The target is the CI repressor from Rhodobacterales.

Target sequence: MKNLIHIWPTVADLADDLGLPYQTVHSWTARGIPAKRYAEIITAARRKGHALSFEDLAGPLDNEDAA

Starting nanobody, numbered sequentially along the chain: QVQLVESGGGPVEAGGSLRLSCAASGRTSSIYLMAWFRQAPGKEREFLSVLNWRSGSTSIADSVKGRFTMSRDPAKITVYLQMNGLKPEDTAVYYCAADSKPYGFGLIFLEDFSDWGQGTQVTVSS

The predicted pose of the binder on its target:
């Protein structure tokens, strides 16, 4: 899984771009990104000039090999 | 609390290589993640790589993938950033950071890193 920190350095940055509460987005650091949010995140990244795929968002970084 | 000390920076010619080190001390048993960032003058701090201390797994930013590699020495509680094919745009202060929060997922933000080193300067001349 790719890290999103180069697009959104803070939780607030991502939450603002998605129109979601801070606590909702912050919970993803512990739970992972819900699959229902992948399309919204990909669209938000594209507006900032970044290409993401569903594979980039799938799975936690450190529970599996990062490749 | 964890103390982090970076080393290995300095001047280097374009196309050259450097290996940065970051030694951790203090409450090191609480370390969950270690990461490398850099900050060039007038720019925002840029994520480069992260290592999960428990598994040894790493993730590298796309901008430096293929040129930079992160590794660790668990006995010395130290992480490394091997930088190859250096370019003038790699000129920056390089920072080591540590996160001691027990989160098990890989989504990370700047506020996740509670401990930071003072940085080491890398200057790439053409």
């Amino acid at each position: 899984m790719k890290n999103l920190i180069h697009i959104w350095p803070t939780v607030a940055d991502l939450a603002d771009d998605l129109g979601l509460p801070y606590q909702t987005v912050h919970s993803w650091t512990a739970r992972g990104i819900p699959a229902k949010r992948y399309a919204e995140i990909i669209t938000a990244a594209r507006r900032k000039g970044h290409a993401l795929s569903f594979e980039d968002l799938a799975g936690p970084l450190d529970n599996e090999d990062a490749a | 609390q964890v103390q982090l000390v970076e080393s290995g920076g300095g001047p280097v010619e374009a196309g050259g290589s450097l290996r940065l080190s970051c030694a951790a001390s203090g409450r090191t048993s609480s370390i969950y993640l270690m990461a490398w960032f850099r900050q060039a003058p007038g720019k925002e701090r840029e994520f480069l790589s992260v290592l999960n201390w428990r598994s040894g797994s790493t993730s590298i930013a796309d901008s430096v993938k293929g040129r930079f590699t992160m590794s660790r020495d668990p006995a010395k509680i130290t992480v490394y950033l091997q930088m190859n094919g250096l370019k003038p745009e790699d000129t920056a202060v390089y920072y080591c950071a540590a996160d001691s929060k027990p989160y098990g997922f890989g989504l990370i933000f700047l506020e996740d890193f509670s401990d930071w080193g003072q940085g080491t300067q890398v200057t790439v001349s053409s």

Every structure here is predicted and every binding outcome is inferred from those predictions, with nothing measured.

## Mutant 1: L107->V

The binder's L107, in CDR3, rests against target L4, W28, T29 and I33. The likely effect of L107->V is that binding gets much weaker. The mutant has no reliable placement on the target and is dropped. Valine branches right beside the backbone, a shape that may fit this largely hydrophobic patch poorly.

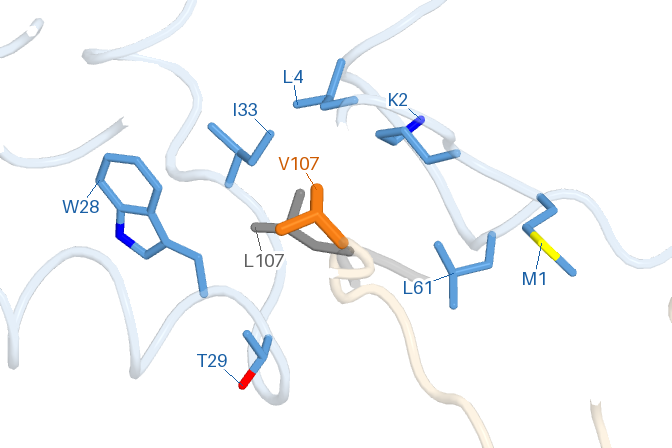
L107->V near target L4, W28, T29 and I33, with the old side chain gray, the new one orange and target residues blue. Each close-up shows one of several predicted models, with close polar atoms joined by dashes; the text counts only contacts that most of the models share.

## Mutant 2: Y32->L

Y32, in the binder's CDR1, makes no lasting contact with the target. When Y32->L is introduced, predicted binding is weakened, so the starting design stays. Leucine makes no contact either, but binder F105 loses target P60 and binder F109 loses target P9. The tyrosine may support CDR3 indirectly.

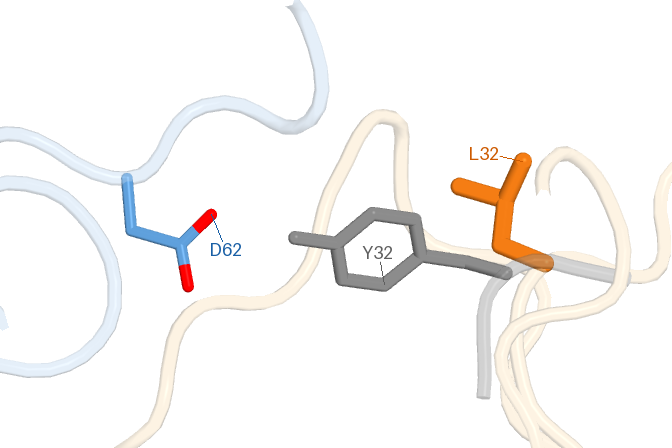
Y32->L, with target D62.

## Mutant 3: S59->F

The binder's S59, in CDR2, hydrogen-bonds to target N3. Assuming the binder acquires S59->F, the complex is expected to be less stable. Its arrangement becomes uncertain, and serine stays. Phenylalanine cannot make that hydrogen bond and may be too bulky here.

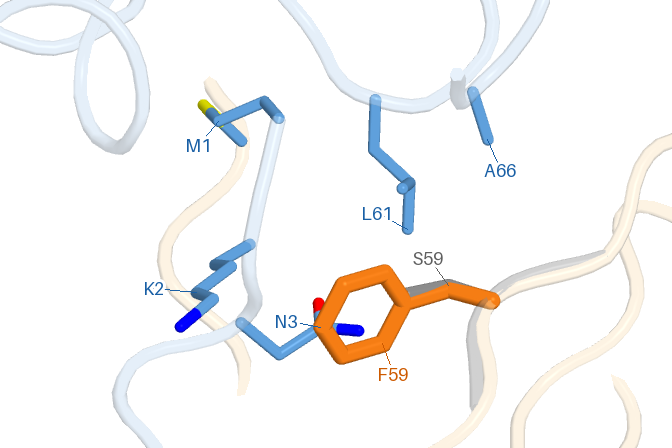
S59->F laid onto the earlier design's pose, near target M1, K2 and N3.

## Mutant 4: Y32->R + G104->Y + L107->S

Binder Y32 and G104 (CDR3) have no consistent target contacts, while L107 covers the patch around target W28. Versus the best design so far, this mutant is predicted to be a far weaker binder. It finds no dependable binding position and is discarded. A polar serine on that patch is a plausible cause, but the replacements cannot be separated.

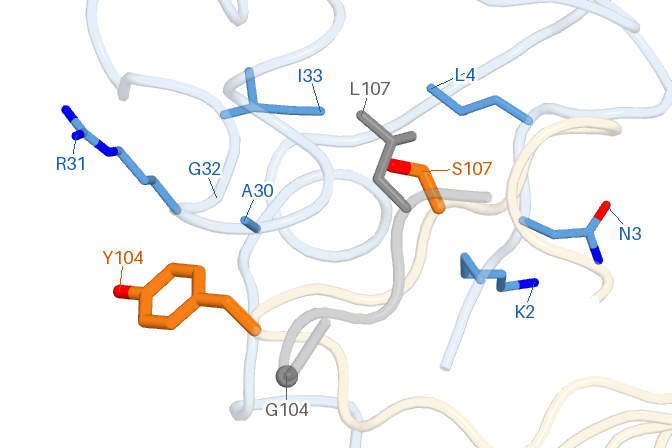
L107->S and G104->Y, with target L4, A30, R31, G32 and I33.

## Mutant 5: I108->V

The binder's I108, in CDR3, leans on target N3. Following I108->V, the binder is predicted to hold the target more tightly, and this becomes the best design so far. Valine only grazes target I5, but binder V50 now meets I5 and binder S59 meets target H6. Removing a methyl group may let CDR2 settle against this stretch.

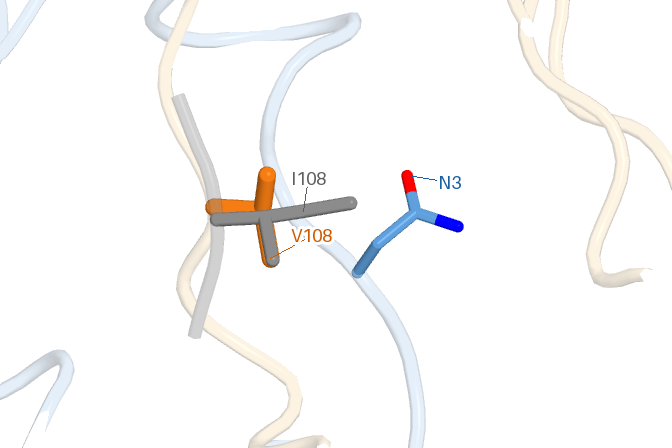
I108->V, beside target N3.

## Mutant 6: L107->P

Binder L107 still lies against target L4, W28, T29 and I33. The likely effect of L107->P is that binding gets stronger, and proline is carried forward. It keeps L4, W28 and I33 and trades T29 for M1. Hydrogen bonds from binder E111 to target Y22 and from binder D112 to target H26 are lost. The ring may outweigh those losses by stiffening the loop while still offering a nonpolar surface.

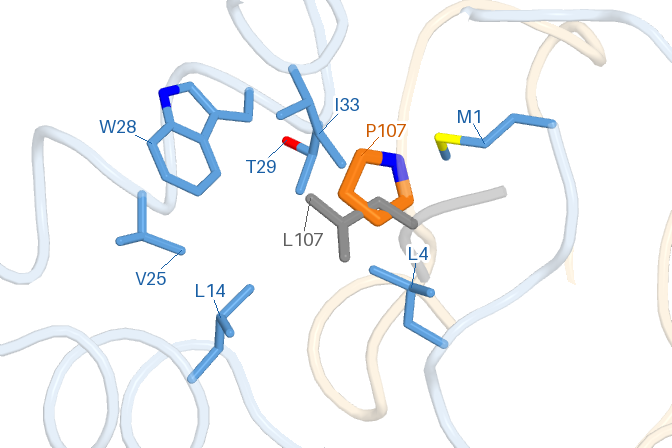
L107->P, among target M1, L4, W28, T29 and I33.

## Mutant 7: R54->A + K101->R + P107->V

Binder R54 (CDR2) and K101 (CDR3) have no persistent target contacts, and P107 touches target M1, L4, W28 and I33. When these replacements enter the best design so far, predicted binding is greatly weakened. No trustworthy complex emerges, and none is kept. Mutant 1 makes the valine the main suspect, though it is not isolated here.

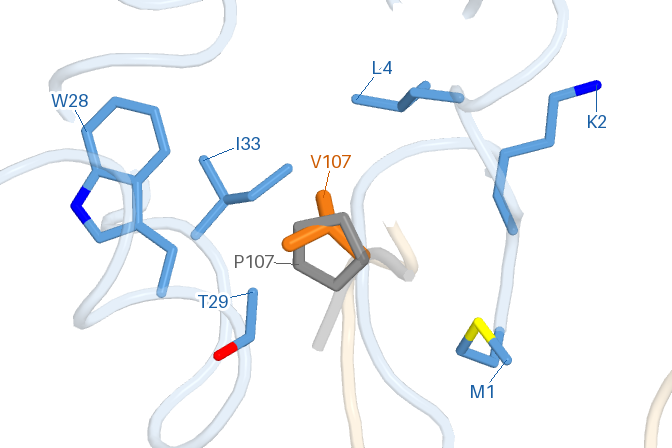
P107->V, with target M1, L4, W28, T29 and I33.

## Mutant 8: R54->A + F105->I + L110->M

Binder R54 is not engaged with the target. In CDR3, F105 by now only brushes target W28 through G32, and L110 forms a backbone-to-backbone hydrogen bond with target P9. Assuming the binder acquires these replacements, the complex is expected to be more stable. All three pass into the best design so far.

I105 sits against target A30, R31 and P60. M110 keeps the backbone bond and adds contact with target T10, while A54 stays unengaged. Binder E111 regains its hydrogen bond to target Y22. Closer packing at 105 and 110 may explain the gain, but no single replacement can be credited.

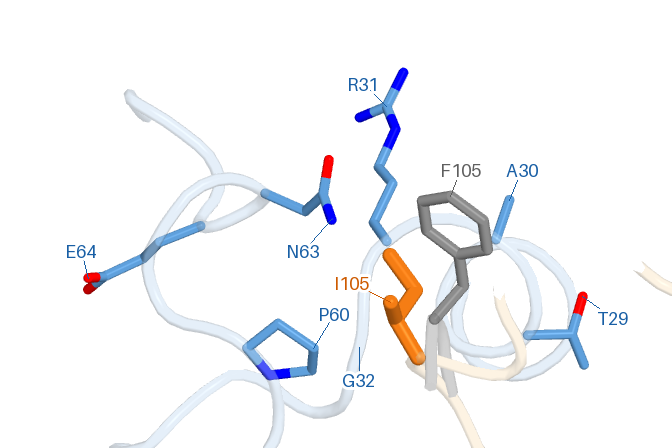
F105->I, near target A30, R31 and P60.

## Mutant 9: P107->V

Binder P107 is nestled against target M1, L4, W28 and I33. Versus the best design so far, the P107->V mutant is probably a much weaker binder, so proline stays. Valine trades L4 for T29 and forms a backbone hydrogen bond with W28, and binder F109 gains target V25. However, binder I105 loses target A30 and R31. The new contacts may come at the price of a less favorable loop shape.

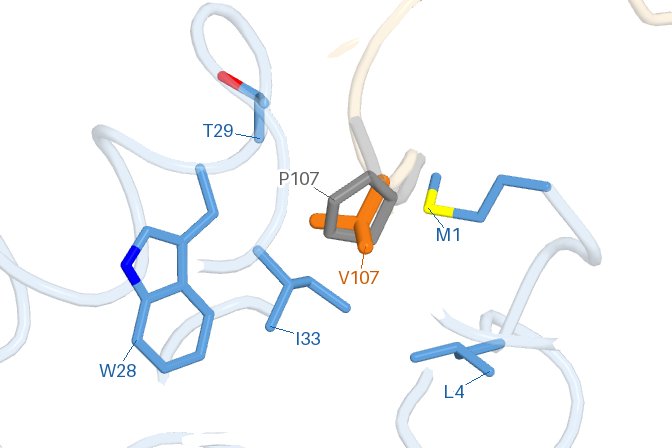
P107->V, against target M1, L4, W28, T29 and I33.

## Mutant 10: Y32->L + K101->R + P107->V

Binder Y32 has no regular target contact, K101 skims target T29, and P107 occupies the W28 patch. Following these replacements, the binder is predicted to hold the target far less tightly, and the mutant is set aside. L32 remains unengaged, R101 still skims T29, and V107 touches target L4, W28, T29 and I33. These modest changes do not explain the drop, but P107->V alone causes a large one in mutant 9.

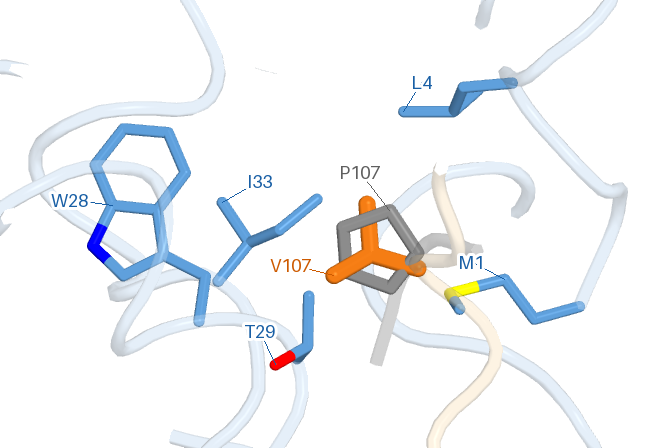
P107->V within the combined mutant, with target M1, L4, W28, T29 and I33.

## Mutant 11: K101->R

The binder's K101 makes only glancing contact with target T29. The likely effect of K101->R is that binding gets neither stronger nor weaker, and lysine is retained. Arginine hydrogen-bonds to the T29 backbone, while binder I105 loses target A30. A bond at the rim of the interface may be worth little when water can offer the same.

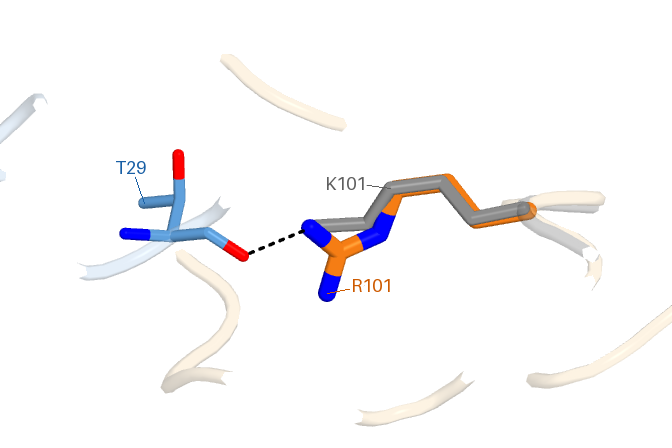
K101->R, beside target T29.

## Mutant 12: G106->Y + P107->G + E111->Y

In the binder's CDR3, G106 lightly touches target M1, W28, T29 and G32, and P107 covers the W28 patch. E111 rests on target T10 and V11 and hydrogen-bonds to the V11 backbone and to Y22. When these replacements are introduced, predicted binding is sharply weakened. The mutant has no convincing docking position and is dropped. Crowding at 106, lost rigidity at 107 and the missing carboxylate at 111 could each contribute.

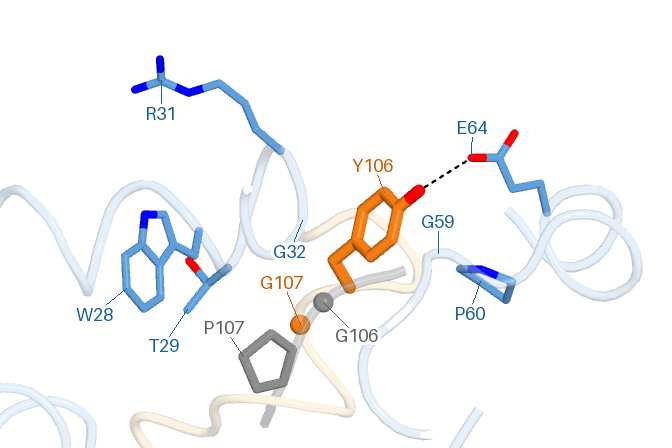
G106->Y and P107->G, near target W28, T29, R31 and G32.

## Mutant 13: S100->R

S100, in the binder's CDR3, has no stable contact with the target. Assuming the binder acquires S100->R, the complex should be about as stable as before, and serine is kept. Arginine also makes no contact, which probably explains the indifference. Binder I105 again loses target A30, suggesting that this contact is dispensable.

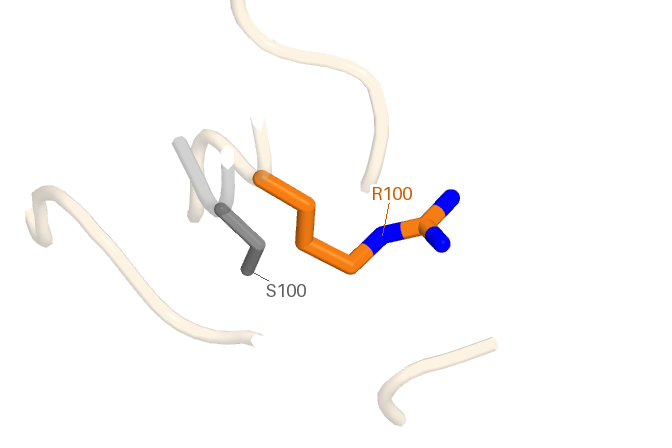
S100->R, with no target residue close enough to draw.

## Mutant 14: F113->Y

The binder's F113, in CDR3, presses against target I5. Versus the best design so far, the F113->Y mutant is predicted to bind far more weakly. Its position on the target is unresolved, and phenylalanine stays. The added hydroxyl may be forced into a snug, nonpolar space without a hydrogen-bond partner.

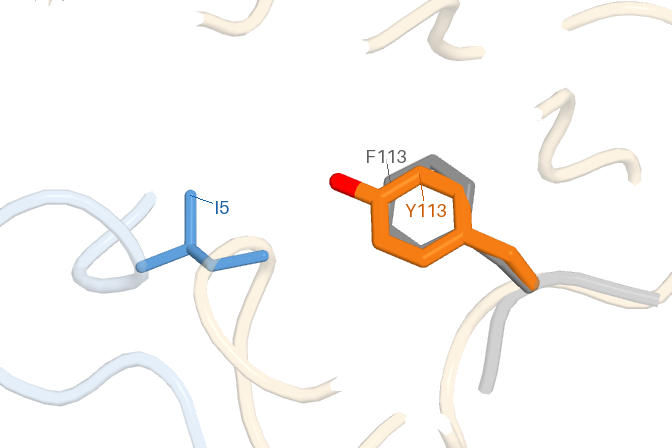
F113->Y laid onto the earlier design's pose, beside target I5.

## Mutant 15: I105->L

Binder I105 touches target A30, R31 and P60. Following I105->L, the binder is expected to hold the target about as tightly, so isoleucine remains. Leucine keeps R31 and P60 and gives up A30. This site appears to accept either aliphatic shape.

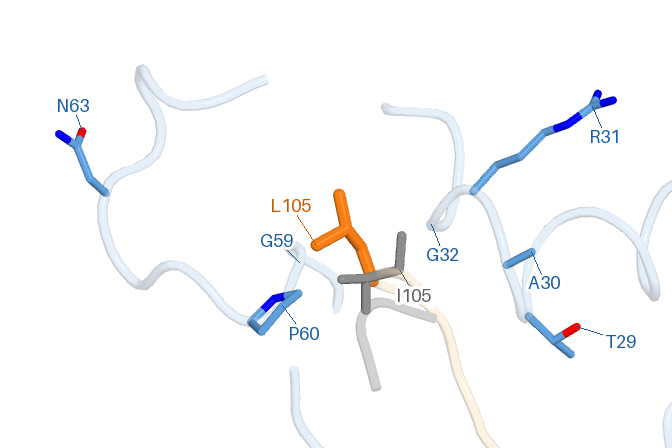
I105->L, near target A30, R31 and P60.

## Mutant 16: E111->W

Binder E111 lies along target T10 and V11, hydrogen-bonded to the V11 backbone and to Y22. The likely effect of E111->W is that binding gets much weaker. No credible bound arrangement is found, and glutamate stays. V11 lies at the start of a helix, where exposed backbone NH groups suit a carboxylate. Tryptophan cannot accept such bonds and adds considerable bulk.

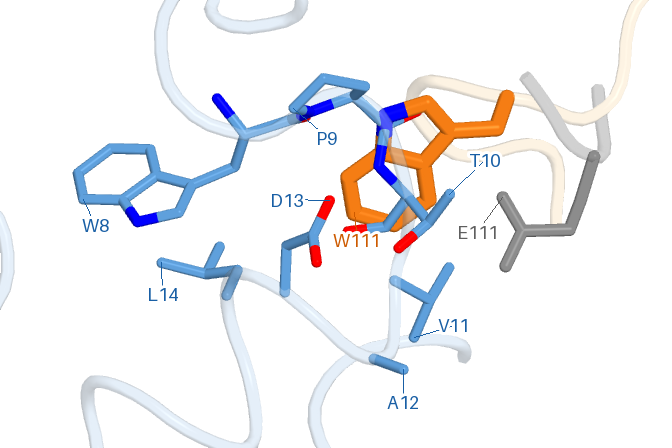
E111->W laid onto the earlier design's pose, near target P9, T10, V11 and A12.

## The resulting design

The best design overall is mutant 8, carrying R54->A + F105->I + L107->P + I108->V + L110->M. It is predicted to bind far better than the starting nanobody, and its interface is modelled with confidence.

Final sequence: QVQLVESGGGPVEAGGSLRLSCAASGRTSSIYLMAWFRQAPGKEREFLSVLNWASGSTSIADSVKGRFTMSRDPAKITVYLQMNGLKPEDTAVYYCAADSKPYGIGPVFMEDFSDWGQGTQVTVSS

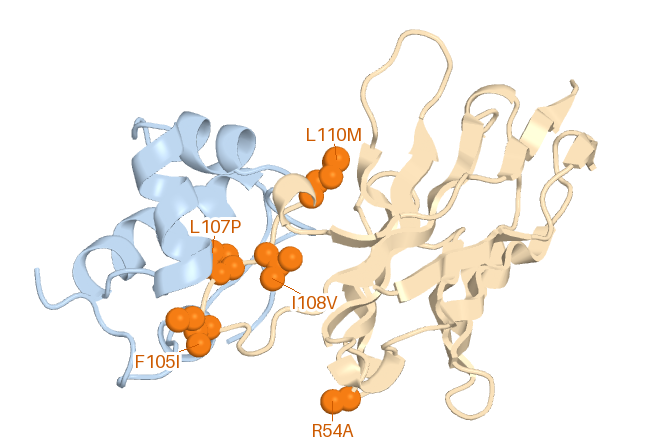
The whole final complex, with the target pale blue, the binder pale orange and side chains that differ from the start as orange spheres.

## What the predictions favor

CDR3 carries most of the modelled interface. The predictions favor proline at binder 107 against target M1, L4, W28 and I33, and isoleucine or leucine at 105 against target R31 and P60. Binder F109, never replaced, spreads its ring over target W8 through V11, L14 and T29. Next to it, the backbone of 110 bonds to target P9 with either leucine or methionine, and 111 favors glutamate for the target's V11 backbone and Y22.

Target I5 is surrounded by nonpolar binder residues F47, V50 and F113, with valine preferred over isoleucine at nearby 108. Binder S59 meets target H6, and framework D62 hydrogen-bonds to target H50.

The predictions argue against valine at binder 107, tryptophan at 111, tyrosine at 113, phenylalanine at 59 and leucine at 32, while arginine at 100 or 101 brings no gain. They favor compact nonpolar packing and a glutamate at the helix start over simply adding bulk or hydrogen bonds.